# Binding a mixed apolar and polar face of Ralstonia single-stranded DNA-binding protein

The site on this single-stranded DNA-binding protein from Ralstonia poses a problem of mixed chemistry. Its strands display leucine, valine and alanine side chains among serines, charged residues and polar backbone groups. A binder has to cover the apolar surface while leaving the polar groups either in water or paired with a partner.

Target sequence: MIDVLIAGTVSNEPRERLGDDGRPRARVNLTALDGSGKVQLISCTSGNPEARRALTRLHVGDSVAISGRATLHVYQRREDATRAAILRVSVNRVLTQRGDDDFDDFE

Starting design, a 79-residue minibinder: SMKKLKVEFIMNPKYKASLKLLLDVFRSNGVNVKAEFVEGKELIAKINLKAKDQKAKDLLKEFFQLFAEEVGAKVEIES

Predicted complex (target, then binder):
């Protein structure tokens, strides 16, 4: 089990997909700096309904913090056969200003 | 009404940059953050925050507790 806390920037528009259990999951990519200052791509999927709602409100360029459970996915690039890695995170909590606006809008 | 949060970390200095990155995310999300650092064998970080509401304050507390667990820091959070 790998627990992570990531501070990063949203790199694509969130999308919803059905998970294997038939429940909607939000998916979004972040970029973040690793310990050497190199930009890493993080693939995020919502781990619960509250995380799903928070992730779906994000936009490209948003600064965000997330917590969750991670796996490392290593794959081979098609164009040059070099290895690449992406961190996949099942997101538990999201810190973003977007969620607060939704609560205020329904008053 | 703004909700105040005071946080003190006692931590290994090698994690100072990581804490600063987390605080920068908070600032980018509209949180007023003031932090003071005193470096010695251990880093002492005193952080004062103003959050827009109680929900935001509780979320900040959760992220600070997570950070403390990840880096092995002693943390005190005053509500």
């Amino acid at each position: 089990m790998i627990d992570v806390l990531i501070a990063g920037t949203v790199s694509n528009e969130p999308r919803e997909r059905l998970g294997d259990d038939g429940r909607p999951r939000a998916r979004v990519n972040l970029t973040a700096l690793d310990g050497s200052g190199k930009v890493q791509l993080i693939s995020c999927t919502s781990g619960n309904p509250e995380a799903r709602r928070a992730l779906t409100r994000l936009h490209v360029g948003d600064s965000v913090a997330i917590s969750g459970r991670a796996t490392l996915h290593v794959y081979q690039r098609r164009e040059d056969a070099t290895r690449a890695a992406i961190l996949r995170v099942s997101v538990n909590r999201v810190l973003t200003q977007r969620g607060d606006d939704d609560f205020d809008d329904f008053e | 009404s703004m909700k105040k949060l005071k946080v003190e970390f006692i931590m290994n200095p090698k994690y100072k940059a990581s804490l600063k990155l987390l605080l920068d995310v908070f600032r980018s999300n509209g949180v007023n953050v003031k932090a003071e650092f005193v470096e010695g064998k251990e880093l002492i970080a005193k952080i004062n925050l103003k959050a827009k509401d109680q929900k935001a304050k509780d979320l900040l507390k959760e992220f600070f507790q997570l950070f403390a667990e990840e880096v092995g820091a002693k943390v005190e959070i005053e509500s």

The binder meets the site with two helices. On helix 1, its Leu22, Val25 and Phe26 cover apolar target side chains, and its Asn29 hydrogen-bonds to the target backbone. On helix 2, its Phe63 lies across the strands, while its Lys55 and Glu62 pair with target Glu50 and Arg93, respectively.

All structures and binding outcomes here are computational estimates, and none has been measured. Each variant makes one mutation in the incumbent, the best binder so far, and replaces it only if predicted to bind better.

## 1. Isoleucine in place of Phe63

For the variant with isoleucine in place of Phe63, the predicted interface is far worse than in the starting design. The binder's phenyl ring rests against target Leu5, Ala65, Ile66, Ser67, Arg93 and Leu95, whereas the variant cannot be placed reliably on the target. A smaller, branched side chain probably cannot span this patch as a flat ring does.

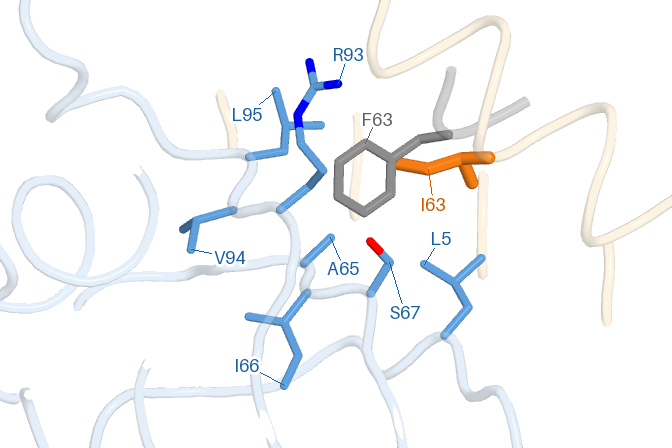
Isoleucine (orange) in place of binder Phe63 (gray), with target residues in blue, including Leu5, Ala65, Arg93 and Leu95. These views use one predicted model apiece and draw its polar contacts as dashes; a bond that most other predictions lack is treated as absent in the text.

## 2. Serine in place of Phe63

With serine in place of Phe63, the variant is predicted to bind far more weakly than the incumbent. No dependable docking emerges. Serine is small and polar, so it would presumably leave bare the apolar target surface that the ring covers.

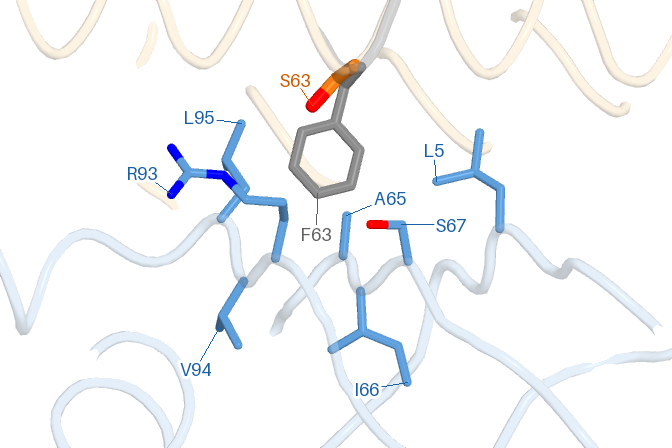
Serine in place of binder Phe63, overlaid on the incumbent's pose near target Leu5, Ala65, Arg93 and Leu95.

## 3. Tryptophan in place of Val25

The variant with tryptophan in place of Val25 is computed to bind far less strongly than the incumbent. The binder's valine fits against target Ala7, Val64 and Ala65, and after the mutation the binding arrangement becomes uncertain. Alanines let a helix approach closely, which may leave no room for an indole ring.

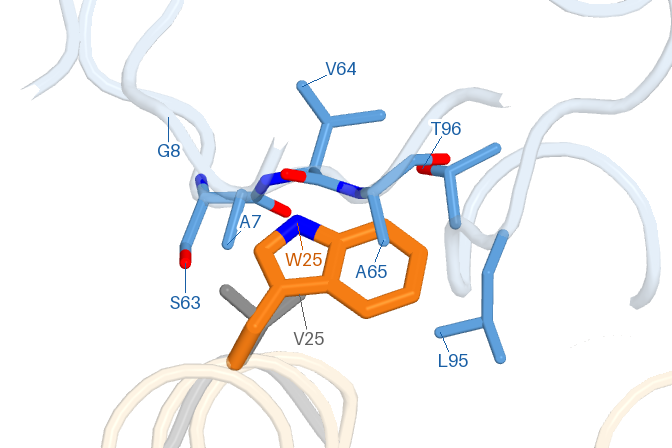
Tryptophan in place of binder Val25, overlaid on the incumbent's pose near target Ala7, Val64 and Ala65.

## 4. Threonine in place of Asn29

For threonine in place of Asn29, the predicted change in binding is a large decrease. The binder's asparagine hydrogen-bonds to the backbone of target Ser63 and Gln97 and lies against target Leu95, Thr96 and Gln97. The variant has no well-defined position. Threonine is also polar, but its shorter side chain probably cannot bridge both stretches of backbone as an amide can.

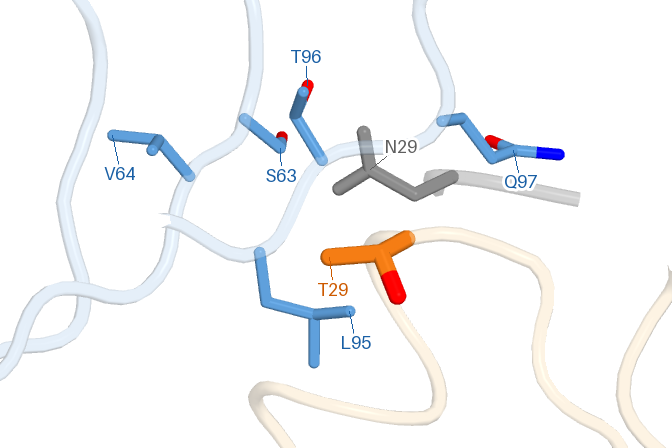
Threonine in place of binder Asn29, with target Ser63, Leu95, Thr96 and Gln97.

## 5. Lysine in place of Ser28

The variant with lysine in place of Ser28 is expected to gain a great deal of affinity. The binder's serine only grazes target Ser63 and Gln97, while lysine settles against that target serine. Its long chain likely supplies reach while its charged tip stays hydrated. This variant becomes the incumbent.

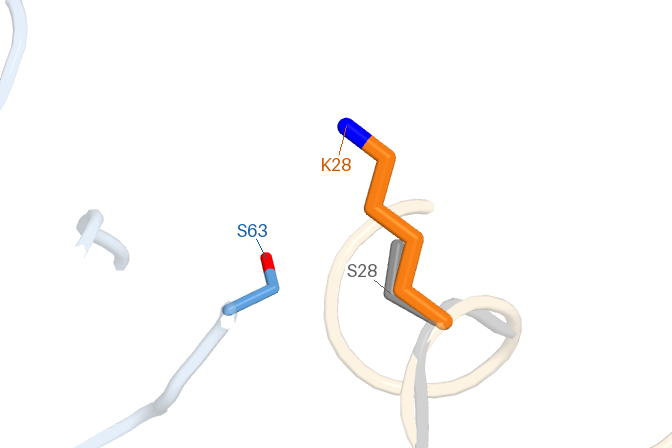
Lysine in place of binder Ser28, with target Ser63.

## 6. Arginine in place of Leu21

With arginine in place of Leu21, the modelled interface is about as good as the incumbent's. Leucine makes glancing contact with target Ala7, and arginine merely brushes target Ala7 and Leu33. Elsewhere, binder Phe63 trades target Val94 for Ser67, and binder Leu66 picks up target Leu5. The position seems peripheral, and the mutation is not kept.

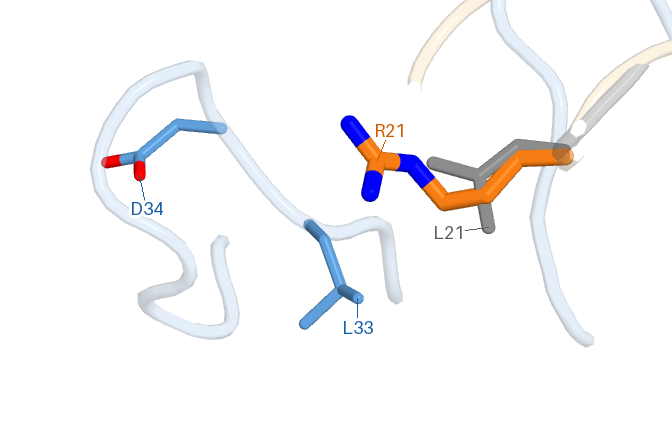
Arginine in place of binder Leu21, with target Leu33 and Asp34.

## 7. Leucine in place of Lys28

Set against the incumbent, the variant with leucine in place of Lys28 has far weaker predicted binding. Lysine leans on target Ser63, but leucine yields no trustworthy complex. Since both serine and lysine support a defined interface, this binder position appears to prefer a polar group to a purely apolar one.

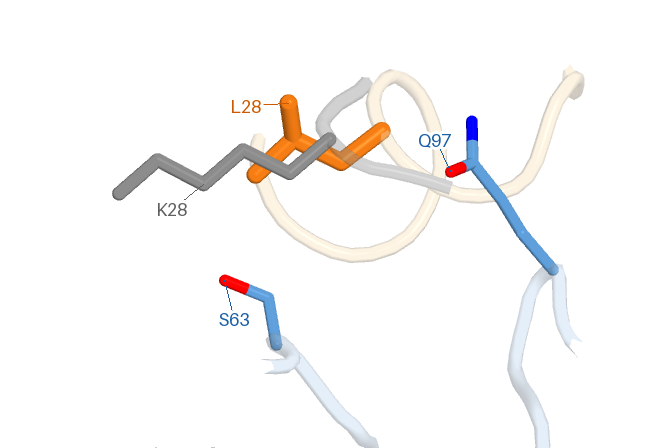
Leucine in place of binder Lys28, with target Ser63 and Gln97.

## 8. Tryptophan in place of Phe63

With tryptophan in place of Phe63, the binder is predicted to hold the target far less strongly than the incumbent does. The phenyl ring here touches target Leu5, Ala65, Ile66, Arg93, Val94 and Leu95, and with indole the docking is unresolved. Aromatic character alone seems insufficient, perhaps because the larger ring overfills the space.

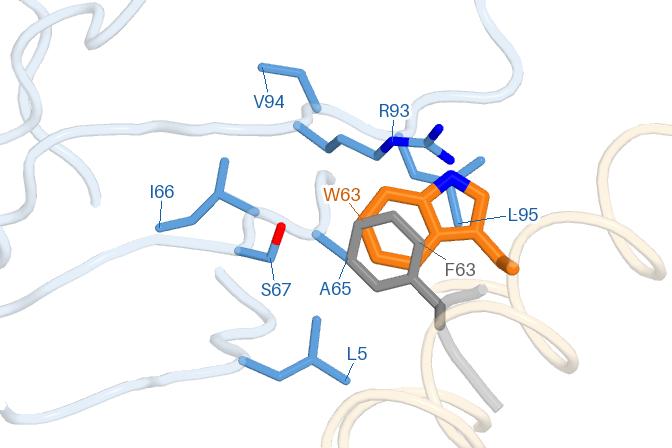
Tryptophan in place of binder Phe63, with target Leu5, Ala65, Arg93 and Leu95.

## 9. Methionine in place of Val25

The computed effect of methionine in place of Val25 is a large drop in binding. Valine's fit against target Ala7, Val64 and Ala65 gives way to an uncertain placement. Methionine is apolar and flexible yet fares like tryptophan, which suggests that this spot calls for a compact side chain.

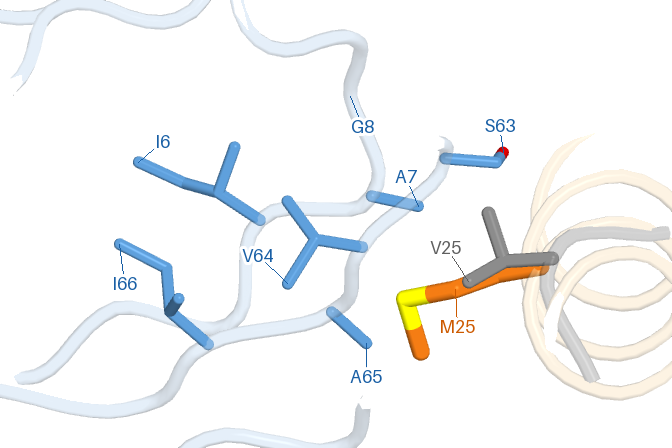
Methionine in place of binder Val25, overlaid on the incumbent's pose near target Ala7, Val64 and Ala65.

## 10. Aspartate in place of Glu62

The variant with aspartate in place of Glu62 is expected to lose affinity. The binder's glutamate both lies along target Arg93 and forms a salt bridge with it. Aspartate, one methylene shorter, keeps only the salt bridge. The lost packing plausibly explains the decline, which occurs even though binder Leu66 gains contact with target Leu5 and Ser67.

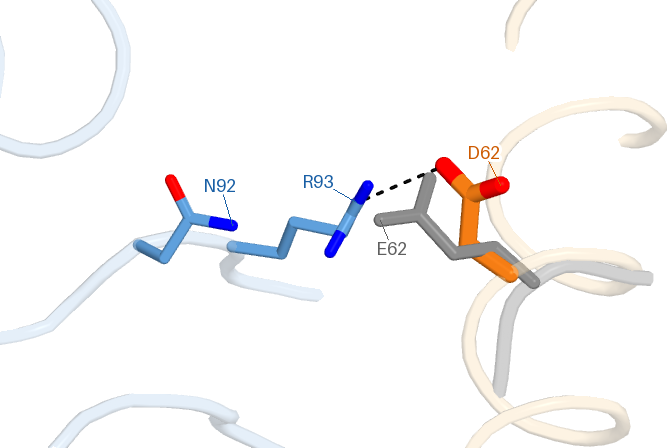
Aspartate in place of binder Glu62, with target Asn92 and Arg93.

## 11. Glutamate in place of Asn29

For the variant with glutamate in place of Asn29, the predicted interface is far worse. Asparagine bonds to the backbone of target Ser63 and Gln97, whereas glutamate gives no credible bound arrangement. A carboxylate cannot donate hydrogen bonds and is costly to bury, and either property could be responsible.

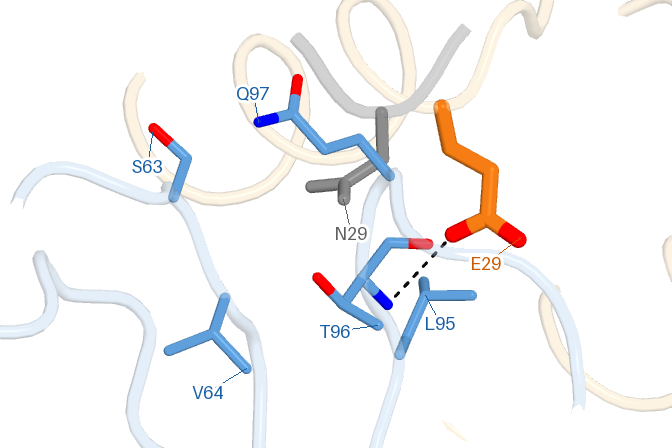
Glutamate in place of binder Asn29, with target Ser63, Leu95, Thr96 and Gln97.

## 12. Threonine in place of Ala56

Compared with the incumbent, the variant with threonine in place of Ala56 is predicted to bind more tightly. Neither residue at this helix 2 position makes persistent contact with the target. Elsewhere, binder Lys55 gains a salt bridge to target Glu50, binder Val25 reaches target Ser63, and binder Phe63 exchanges target Val94 for Ser67. Binder Leu59 loses target Leu95.

A small shift of the helices is possible, but the contacts do not establish a cause. The mutation is carried forward with Lys28.

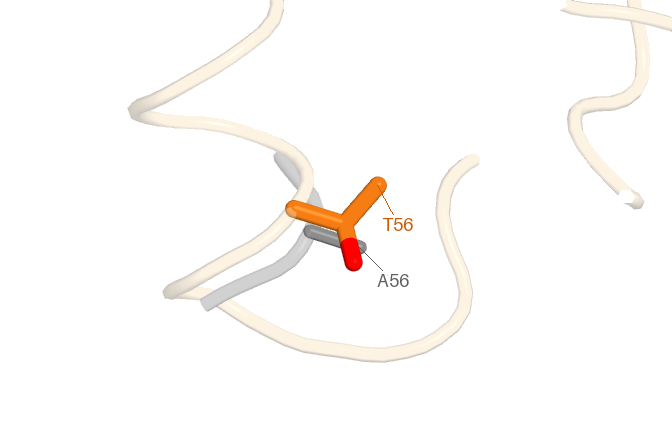
Threonine in place of binder Ala56, with no target residue near enough to be drawn.

## 13. Tyrosine in place of Asn29

The variant with tyrosine in place of Asn29 is modelled as binding far less strongly than the incumbent. Without the amide that links the backbone of target Ser63 and Gln97, the binder's location is again in doubt. Tyrosine can donate a hydrogen bond, but its bulky ring probably carries the hydroxyl past those partners.

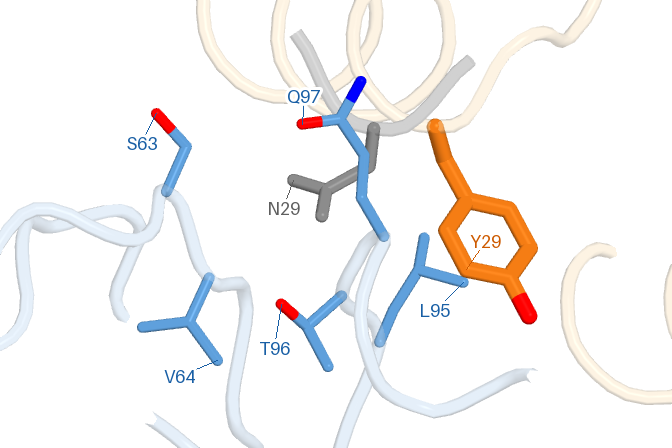
Tyrosine in place of binder Asn29, with target Ser63, Leu95, Thr96 and Gln97.

## 14. Glutamate in place of Phe26

For glutamate in place of Phe26, the prediction is a steep decrease in binding. The binder's ring covers target Leu95, and the variant finds no convincing fit. A charge is a poor partner for leucine, and losing the ring might also disturb the binder's own packing.

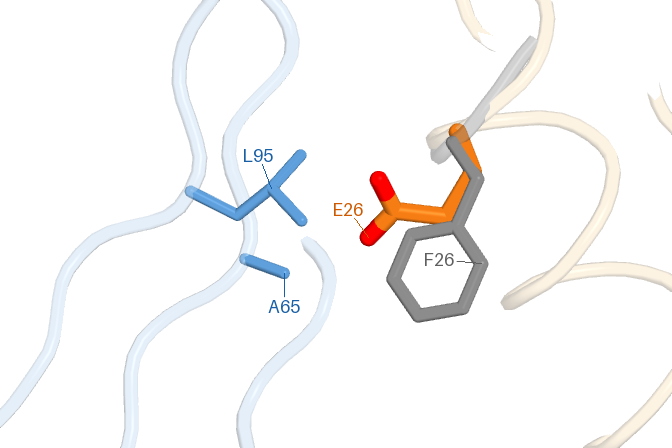
Glutamate in place of binder Phe26, overlaid on the incumbent's pose near target Ala65 and Leu95.

## 15. Phenylalanine in place of Leu66

With phenylalanine in place of Leu66, the binder is expected to lose affinity. Leucine contacts target Leu5, while the ring spreads over target Asp3, Val4, Leu5 and Ser67. Binder Phe67 meanwhile loses target Leu5. The ring may crowd its neighbours, though the contacts alone do not explain why wider coverage fares worse.

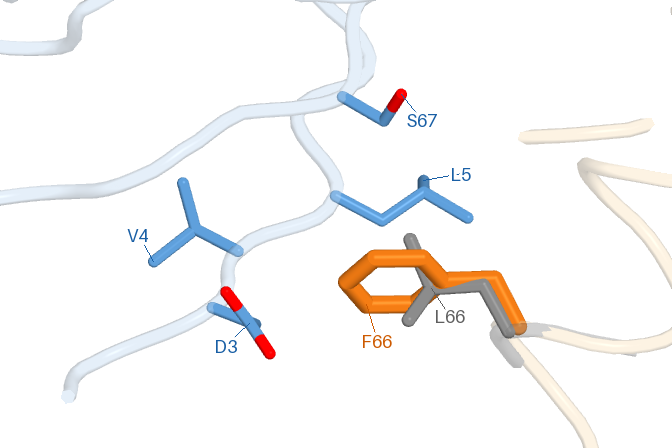
Phenylalanine in place of binder Leu66, with target Asp3, Val4, Leu5 and Ser67.

## 16. Leucine in place of Glu70

For the variant with leucine in place of Glu70, the predicted interface is better. Glutamate hardly reaches target Asp3 and Val4, whereas leucine sits against target Asp3 and Leu5. The mutation likely helps by extending apolar cover and removing a negative charge near the aspartate.

Binder Asn29 and Phe63 also gain packing against target Gln97 and Val94, respectively, while binder Val25 loses target Ser63 and binder Phe67 loses target Leu5. This variant becomes the incumbent.

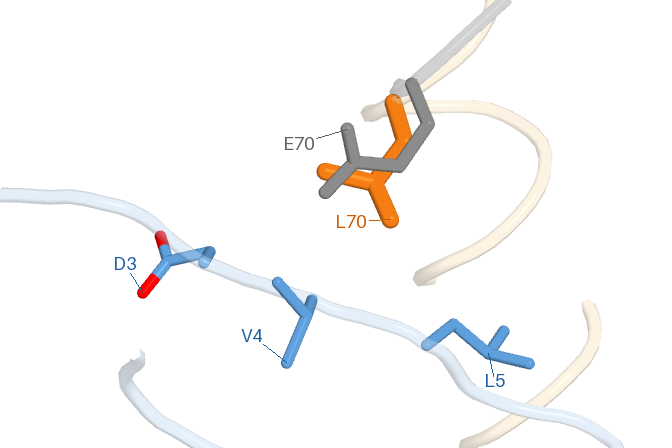
Leucine in place of binder Glu70, with target Asp3, Val4 and Leu5.

## 17. Valine in place of Phe63

Against the incumbent, valine in place of Phe63 gives far weaker computed binding. The ring spans target Leu5, Ala65 to Ser67 and Arg93 to Leu95, and valine leaves the complex poorly determined. As with isoleucine, being apolar does not seem to make up for a different size and shape.

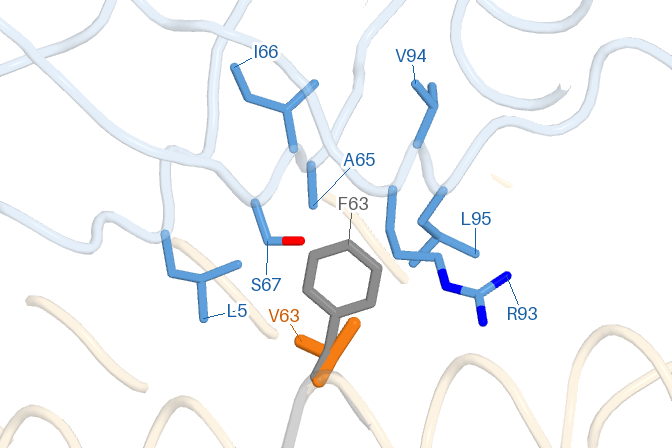
Valine in place of binder Phe63, with target Leu5, Ala65, Arg93 and Leu95.

## 18. Aspartate in place of Ser79

The variant with aspartate in place of Ser79 is predicted to bind about as strongly as the incumbent. Neither residue at the binder's C-terminus engages the target consistently, so the added charge probably has little to act on. The serine stays.

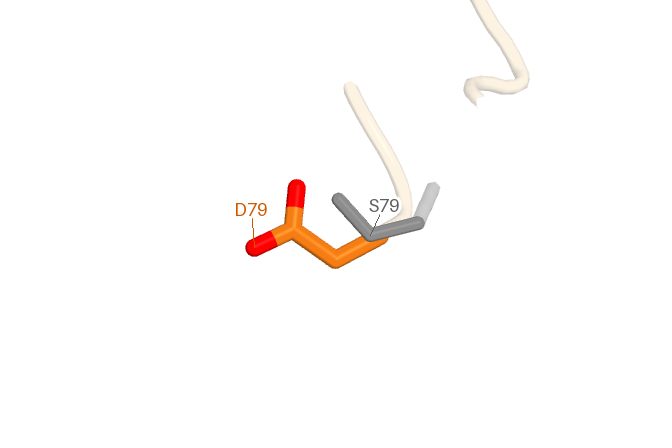
Aspartate in place of binder Ser79, with no target residue near enough to be drawn.

## What the predictions favor

The best design overall is variant 16, which carries Lys28, Thr56 and Leu70 and is predicted to bind far better than the start, with a confidently modelled interface.

Final sequence: SMKKLKVEFIMNPKYKASLKLLLDVFRKNGVNVKAEFVEGKELIAKINLKAKDQKTKDLLKEFFQLFAELVGAKVEIES

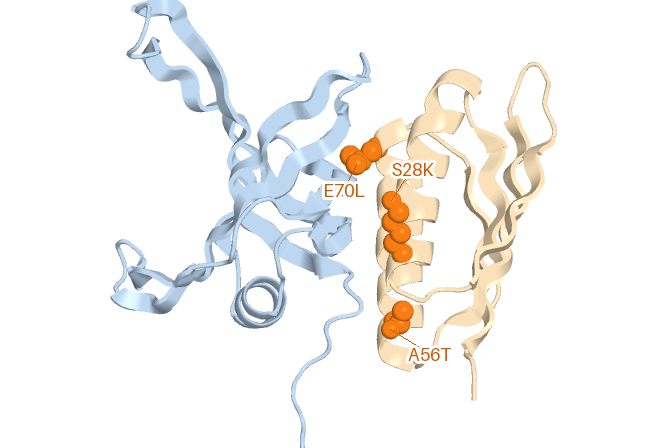
The final complex, with the target pale blue, the binder pale orange and binder Lys28, Thr56 and Leu70 as orange spheres.

The predictions favor a closely fitted apolar centre. Binder Phe63 spans the strands from target Leu5 to Leu95, compact binder Val25 faces target Ala7 and Ala65, and binder Phe26 covers target Leu95. Leucines at binder positions 66 and 70 extend the cover over target Leu5.

Around that centre, they favor polar side chains of suitable reach: binder Asn29 for the backbone of target Ser63 and Gln97, binder Lys28 beside target Ser63, and binder Glu62 for target Arg93. Binder Lys55, which no variant tests, pairs with target Glu50 and Asp100. Threonine is preferred to alanine at binder position 56, apparently for an indirect reason.

The binder changes to avoid, on these predictions, are a smaller or larger residue at 63, extra bulk at 25 or 66, a negative charge at 26, leucine at 28, a shorter acid at 62 and loss of the amide at 29.